The target is a hemerythrin domain-containing protein from Myxococcota.

Target sequence: MKRDPRLRGLSGDHHRALVLARSLRRRLDTGEELEPLAAEARSAYESELRAHFDVEEELLLPGLRDTDAEPLADRTLREHAAMAADLDAANDGERDALRRFAILLGEHVRFEESQLFPACERLLPDGTLEEAAMRRPKRSGTAD

Starting binder sequence: MTALERRHAFLRASTLYARRKYFAALRRGEREGFGNPRIAQNIEFRGEQYRKFRRRFLAVARELAAQ

Computed backbone of the complex, before any changes:
Amino acid sequence: MKRDPRLRGLSGDHHRALVLARSLRRRLDTGEELEPLAAEARSAYESELRAHFDVEEELLLPGLRDTDAEPLADRTLREHAAMAADLDAANDGERDALRRFAILLGEHVRFEESQLFPACERLLPDGTLEEAAMRRPKRSGTAD
Amino acid sequence: MTALERRHAFLRASTLYARRKYFAALRRGEREGFGNPRIAQNIEFRGEQYRKFRRRFLAVARELAAQ
């Protein structure tokens, strides 16, 4: 199914997040040192994921209240919070927390692409979707 | 860790996250004006989510205390 053009910027963020999640899991499995790896994950979170989550939370999720998709908004917030907490714990030295962060990030992206975004396309007003596109525009043909 | 303990930890994280976002939304309203519809919507949504997670968290905390 083709992604609504107004959500393609957010989907580009998701592609980059999946690359990160796979890289973190592989590097944890090969015994790479935790501290620099967790710092790399923190840097990606602060430079990309935080703004991505803010657009979803401020523009997409409120419109799902009182609809059949409200449980998807609840799940989105739950997983955003869990990722933030796991990353904090990873930065405090917990190797298992970084693994949980990487696993959840990958699962979360798949959830949003397969369930949340289709609900947003069905339920949200055009003006809301256009605003999301302005906040997280598609990057034109370059690195994702 | 039991299923109840996992749910307690999850709800604590969700409540703290939602609280942080709610107070940030209020601070933005103080800076930029509570009359702005987008700001007002964000404050309302964040407050609702914070109160919802807090209620759920407190309920599970009571269950754990009863063990």
């Amino acid at each position: 199914m083709k992604r609504d053009p107004r959500l393609r910027g957010l989907s580009g963020d998701h592609h980059r997040a999946l690359v990160l999640a796979r890289s973190l899991r592989r590097r944890l499995d090969t015994g790479e040192e935790l501290e620099p790896l967790a710092a790399e994950a923190r840097s990606a979170y602060e430079s990309e994921l935080r703004a991505h989550f803010d657009v979803e939370e401020e523009l997409l999720l409120p419109g799902l209240r009182d609809t059949d998709a409200e449980p998807l908004a609840d799940r989105t917030l739950r997983e955003h919070a869990a990722m933030a907490a796991d990353l904090d714990a990873a930065n405090d030295g917990e190797r298992d927390a970084l693994r949980r962060f990487a696993i959840l990030l990958g699962e979360h992206v798949r959830f949003e692409e397969s369930q949340l975004f289709p609900a947003c396309e069905r339920l949200l007003p055009d003006g809301t979707l256009e605003e999301a596109a302005m906040r997280r525009p598609k990057r034109s043909g370059t690195a994702d | 860790m039991t299923a109840l303990e996992r749910r307690h930890a999850f709800l604590r994280a969700s409540t703290l996250y939602a609280r942080r976002k709610y107070f940030a939304a209020l601070r933005r309203g103080e800076r930029e004006g509570f009359g702005n519809p987008r700001i007002a919507q964000n404050i309302e949504f964040r407050g609702e989510q914070y109160r919802k997670f807090r209620r759920r968290f407190l309920a599970v905390a009571r269950e754990l205390a009863a063990q």

Every structure here, and every gain, loss or tie, is computed rather than measured.

## Trial 1: p.Arg46Glu

In the binder's second helix, p.Arg46Glu comes out far behind the starting design in the prediction. Arg46 packs against target Glu57 and forms a salt bridge with it, whereas the variant cannot be placed reliably on the target. Repulsion between the two glutamates is a likely cause.

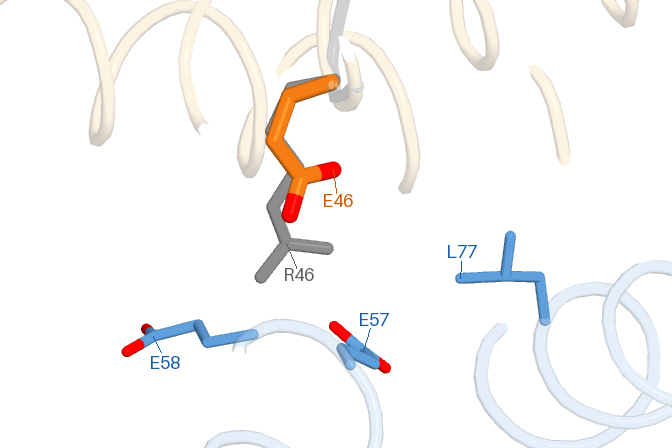
Binder p.Arg46Glu is overlaid on the parent's pose near target Glu57, Glu58 and Leu77, with the old side chain gray, the new one orange and target residues blue. Each close-up shows one of several predicted models, with close polar atoms joined by dashes; a bond that most other predictions lack is treated as absent in the text.

## Trial 2: p.Phe45Met

The prediction puts p.Phe45Met, also in helix 2, far behind the parent. Phe45 lies against target Leu61, Pro62, Arg65 and Leu77; methionine keeps only Pro62 and adds Glu58. Although binder Tyr17 picks up Leu77, a flexible chain seems a poor substitute for the broad ring.

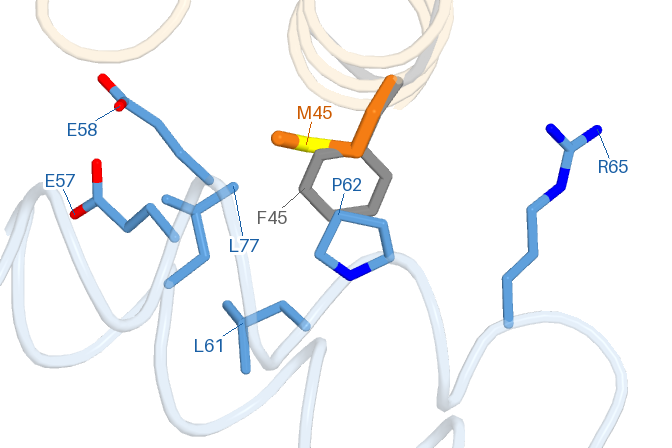
Binder p.Phe45Met is shown with target Glu57, Glu58, Leu61, Pro62, Arg65 and Leu77.

## Trial 3: p.Phe53Leu

With p.Phe53Leu, the design comes out about level. Phe53, in helix 2, rests on target Leu77, while leucine finds no lasting contact, so this packing appears dispensable. The parent is kept.

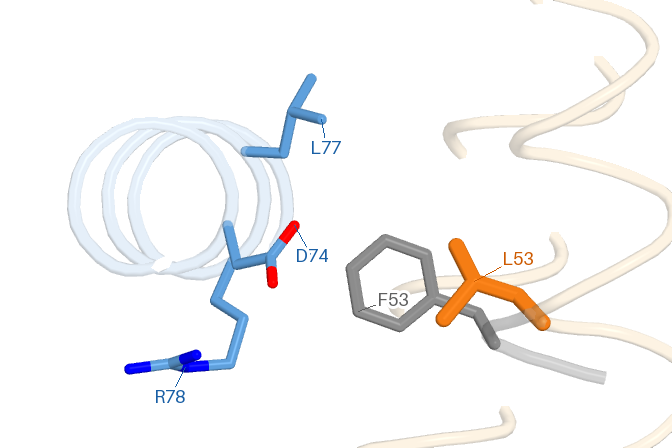
Binder p.Phe53Leu is shown with target Asp74, Leu77 and Arg78.

## Trial 4: p.Tyr17Ile

The helix 1 mutation p.Tyr17Ile falls far behind in the prediction. Tyr17 hydrogen-bonds to target Glu57 and packs against Glu57, His80, Ala81 and Ala84. Isoleucine, shorter and without a hydroxyl, reaches only Ala81. The binder shifts, and its Phe45 loses target Arg65, suggesting that the tyrosine helps set the pose.

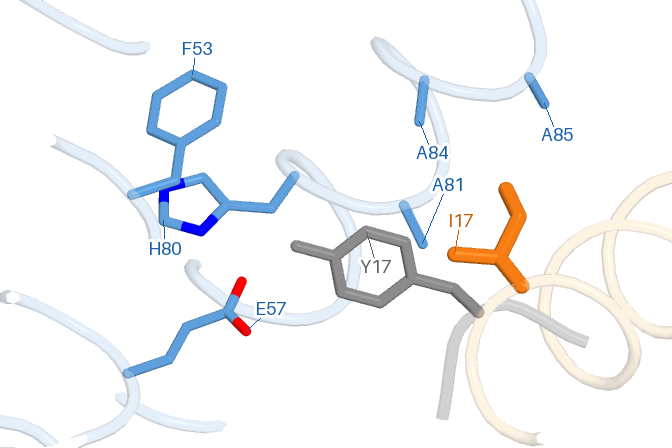
Binder p.Tyr17Ile is shown with target Phe53, Glu57, His80, Ala81, Ala84 and Ala85.

## Trial 5: p.Ala9Tyr

Early in helix 1, p.Ala9Tyr comes out ahead in the prediction and becomes the parent. Alanine has no stable contact, and the longer tyrosine just grazes target Asp86, while binder Phe45 loses target Leu77. The added reach may help, but so light a contact does not fully explain the gain.

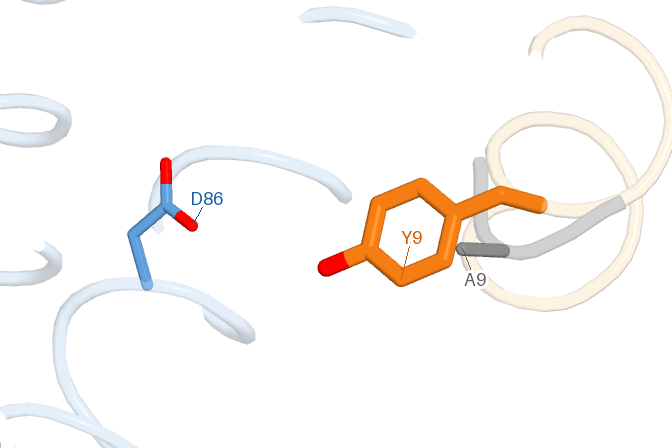
Binder p.Ala9Tyr is shown with target Asp86.

## Trial 6: p.Arg46Glu

Made on the Tyr9 parent, p.Arg46Glu lands far behind in the prediction. Arginine here bridges to both target Glu57 and Glu58; glutamate instead sets a negative charge beside Glu57, and binder Lys52 loses its bridge to target Glu70. This acidic patch appears to reject another acid.

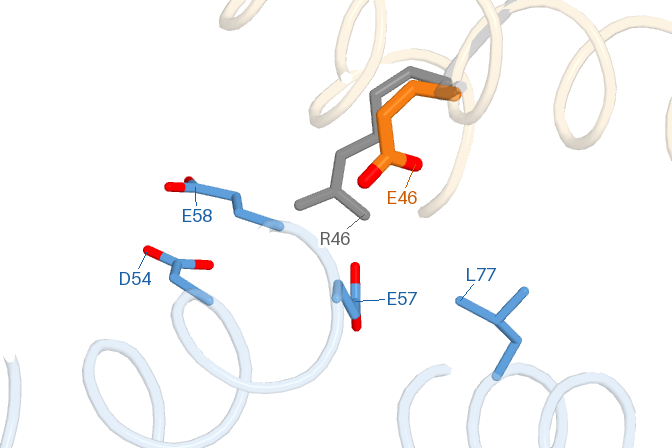
Binder p.Arg46Glu is shown with target Asp54, Glu57, Glu58 and Leu77.

## Trial 7: p.Arg38Lys

The prediction barely separates p.Arg38Lys from the parent, which stays. At this helix 2 position, lysine keeps arginine's salt bridge to target Glu131 but gives up its packing on Leu59 and Glu131. That packing seems to add little.

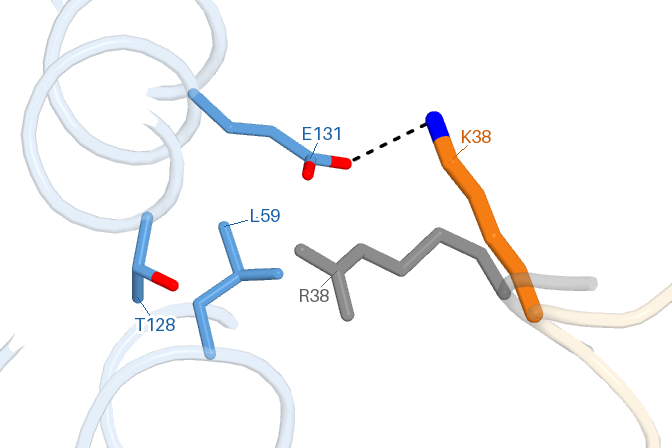
Binder p.Arg38Lys is shown with target Leu59, Thr128 and Glu131.

## Trial 8: p.Lys21Val

In helix 1, p.Lys21Val leaves the design far behind in the prediction. Lys21 forms a salt bridge with target Asp54, despite the nearby positive charge of target Arg50. Valine holds no contact and the binder docks differently, so the bridge probably helps orient it.

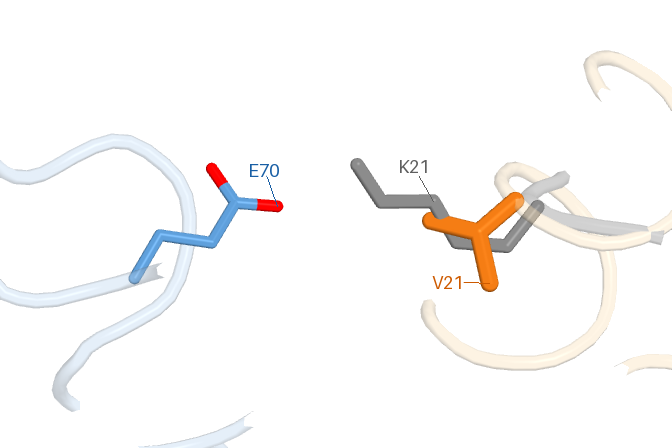
Binder p.Lys21Val is shown near target Glu70, with the old binder overlaid on the new pose.

## Trial 9: p.Phe45Gln

The p.Phe45Gln variant trails far behind in the prediction. Of the ring's contacts with target Leu61, Pro62 and Arg65, glutamine retains only Pro62. Binder Arg38 also loses target Leu59, and a new bridge from binder Arg46 to target Asp54 does not compensate. Like methionine, glutamine lacks a flat face to cover this patch.

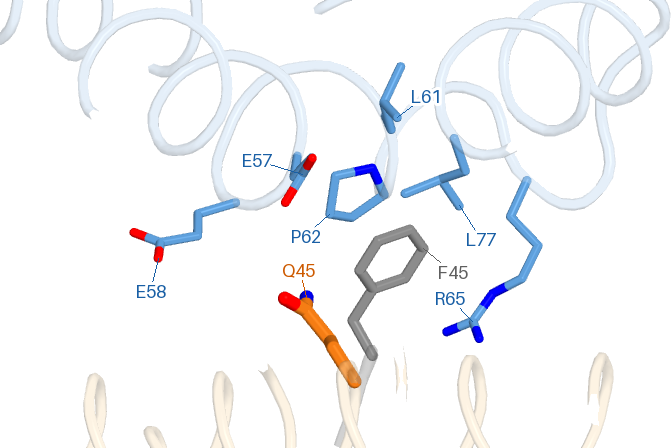
Binder p.Phe45Gln is shown with target Glu57, Glu58, Leu61, Pro62, Arg65 and Leu77.

## Trial 10: p.Phe45Tyr

For p.Phe45Tyr, the predicted outcome is roughly a tie, and Phe45 is retained. Tyrosine covers the same target residues, Leu61, Pro62 and Arg65. Together with the methionine and glutamine results, this points to the aromatic ring as the important feature.

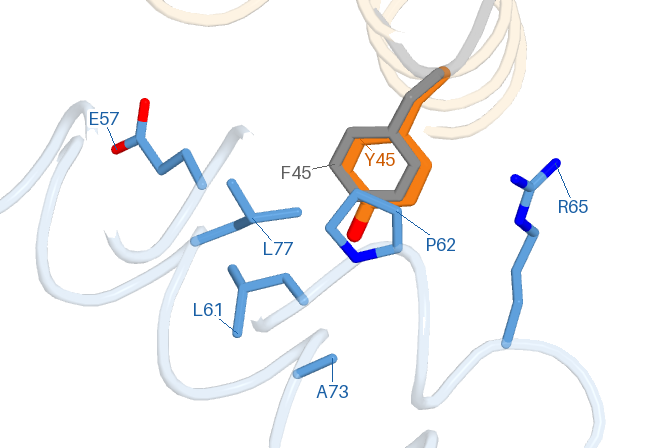
Binder p.Phe45Tyr is shown with target Glu57, Leu61, Pro62, Arg65, Ala73 and Leu77.

## Trial 11: p.Lys52Tyr

Later in helix 2, p.Lys52Tyr comes out far behind in the prediction. Lys52 pairs with target Glu70 and Asp74, whereas the uncharged tyrosine makes no persistent contact. Binder Arg56 also loses its bridge to Asp74, and the missing charge pairs probably account for the drop.

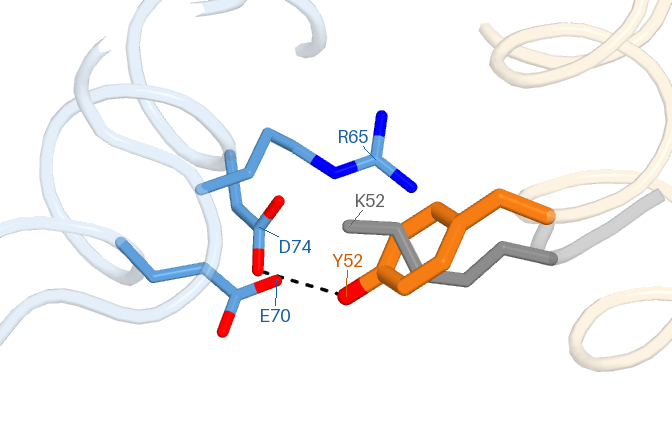
Binder p.Lys52Tyr is shown with target Arg65, Glu70 and Asp74.

## Trial 12: p.Ser14Gln

The prediction places p.Ser14Gln, in helix 1, behind the parent. Both side chains only brush target Arg78 and Ala81. Elsewhere, binder Arg20 gains a bridge to target Asp88, but binder Phe45 loses target Leu61 and Arg65, and binder Glu48 loses its bridge to Arg65. The extra bulk may disturb how helix 2 sits.

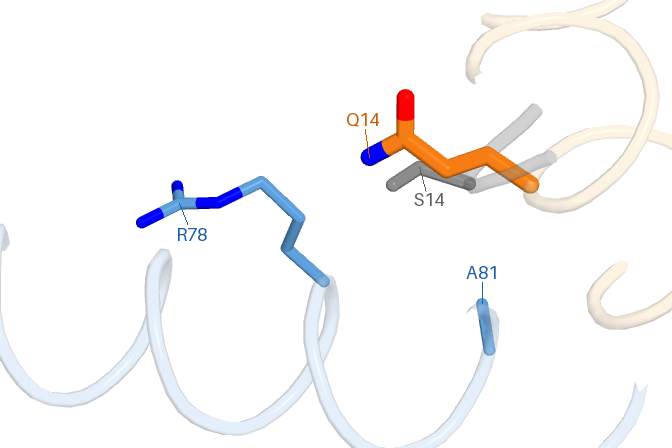
Binder p.Ser14Gln is shown with target Arg78 and Ala81.

## Trial 13: p.Asn42Asp

In helix 2, p.Asn42Asp comes out about even, leaving the parent in place. Asparagine packs against target Glu58, while aspartate brings a like charge close to it. New contacts, from binder Lys21 to target Glu57 and from binder Phe45 to target Leu77, may offset the repulsion.

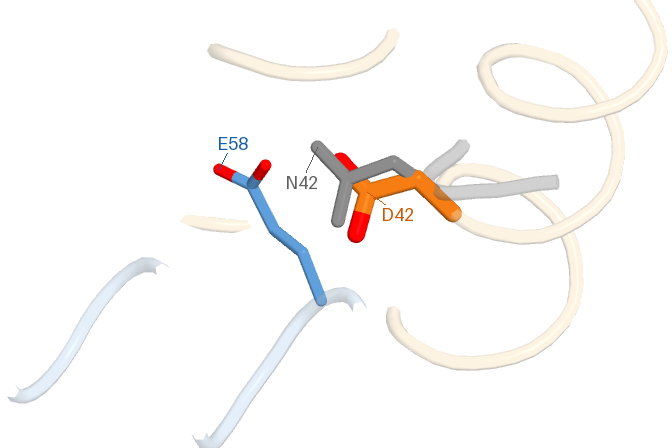
Binder p.Asn42Asp is shown with target Glu58.

## Trial 14: p.Lys52Arg

Neither ahead nor behind in the prediction, p.Lys52Arg is not carried forward. Arginine keeps the bridge to target Glu70 but not to Asp74. Binder Gln41 and Phe45 gain packing on target Pro62 and Leu77, respectively, while binder Glu48 sits unfavorably near Glu70. Given the tyrosine result, positive charge seems to be what position 52 needs.

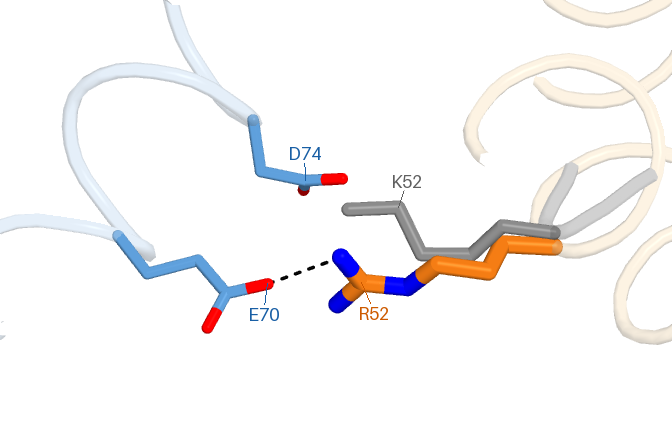
Binder p.Lys52Arg is shown with target Glu70 and Asp74.

## Trial 15: p.Tyr17Asn

With p.Tyr17Asn, the design ends up far behind in the prediction. Like isoleucine, asparagine touches only target Ala81, losing the Glu57 hydrogen bond and the rest of tyrosine's packing. Gains by binder Lys21, Gln41 and Phase45-side packing do not make up for this. Polarity without the ring's reach appears insufficient.

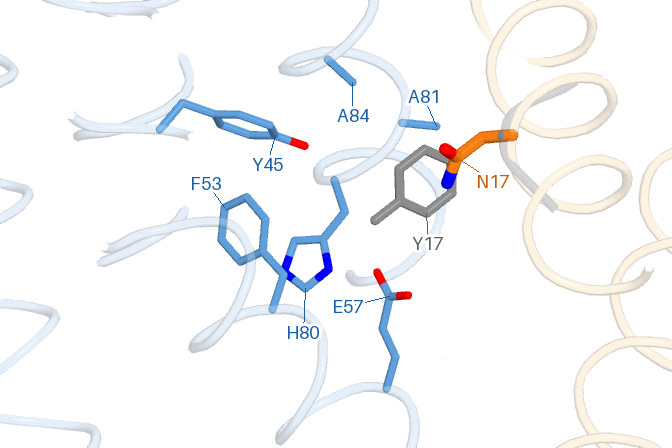
Binder p.Tyr17Asn is shown with target Tyr45, Phe53, Glu57, His80, Ala81 and Ala84.

## Trial 16: p.Arg28Gln

Late in helix 1, p.Arg28Gln draws level with the parent in the prediction and is not adopted. Arginine only skims target Glu58 and glutamine has no regular contact, consistent with a peripheral position.

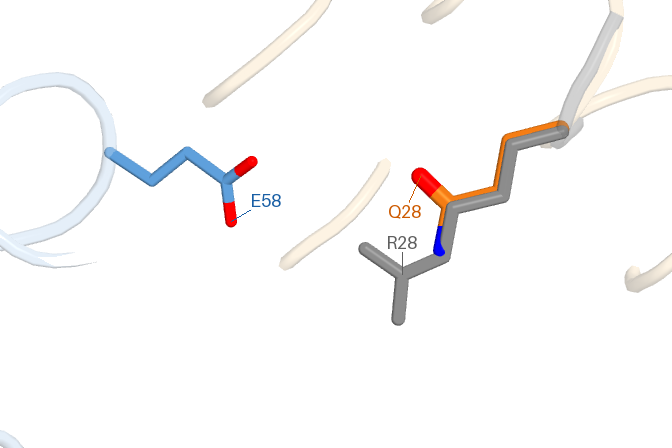
Binder p.Arg28Gln is shown with target Glu58.

## Trial 17: p.Arg46His

The p.Arg46His variant comes out ahead in the prediction and becomes the parent. Histidine gives up arginine's bridges to target Glu57 and Glu58, but still packs on Glu57 and hydrogen-bonds to its backbone. Binder Lys21 now packs against and bridges to Glu57, and binder Arg20 replaces it near target Arg50, while binder Lys52 loses target Glu70. The compact histidine may let Lys21 take over the charge pairing, without the repulsion that glutamate brings.

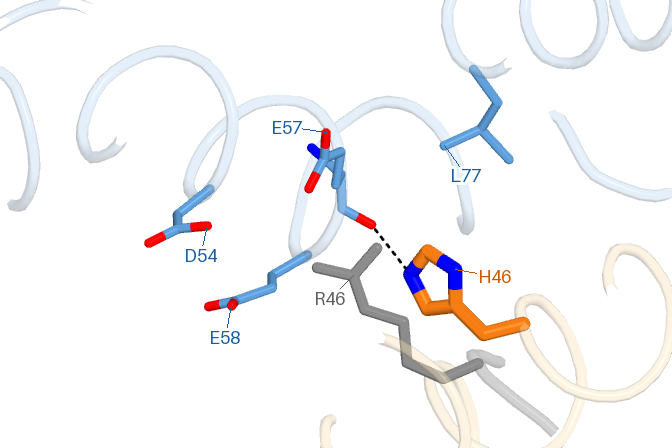
Binder p.Arg46His is shown with target Asp54, Glu57, Glu58 and Leu77.

## What the predictions favor

The best design carries p.Ala9Tyr and p.Arg46His and comes out far ahead of the start in the prediction. Its interface is modelled with confidence and includes a hydrogen bond from binder Tyr9 to target Asp86.

Final binder sequence: MTALERRHYFLRASTLYARRKYFAALRRGEREGFGNPRIAQNIEFHGEQYRKFRRRFLAVARELAAQ

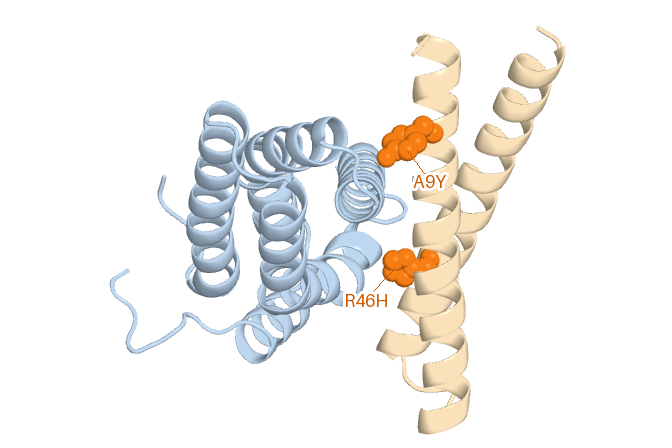
The final complex shows the target in pale blue, the binder in pale orange and the side chains that differ from the start as orange spheres.

The predictions favor two aromatic anchors on the binder: tyrosine at 17, spanning target Glu57, His80, Ala81 and Ala84, and phenylalanine or tyrosine at 45, over target Leu61, Pro62 and Arg65. They also favor positive charges facing the target's acids, with lysine at 21 near Asp54 and Glu57, and lysine or arginine at 52 near Glu70 and Asp74. Histidine is preferred to arginine at binder position 46, and tyrosine to alanine at 9, while positions 28, 38, 42 and 53 tolerate the substitutions tried. The changes to avoid are glutamate at 46, non-aromatic replacements at 17 or 45, loss of the charge at 21 or 52, and the bulkier glutamine in place of serine at 14.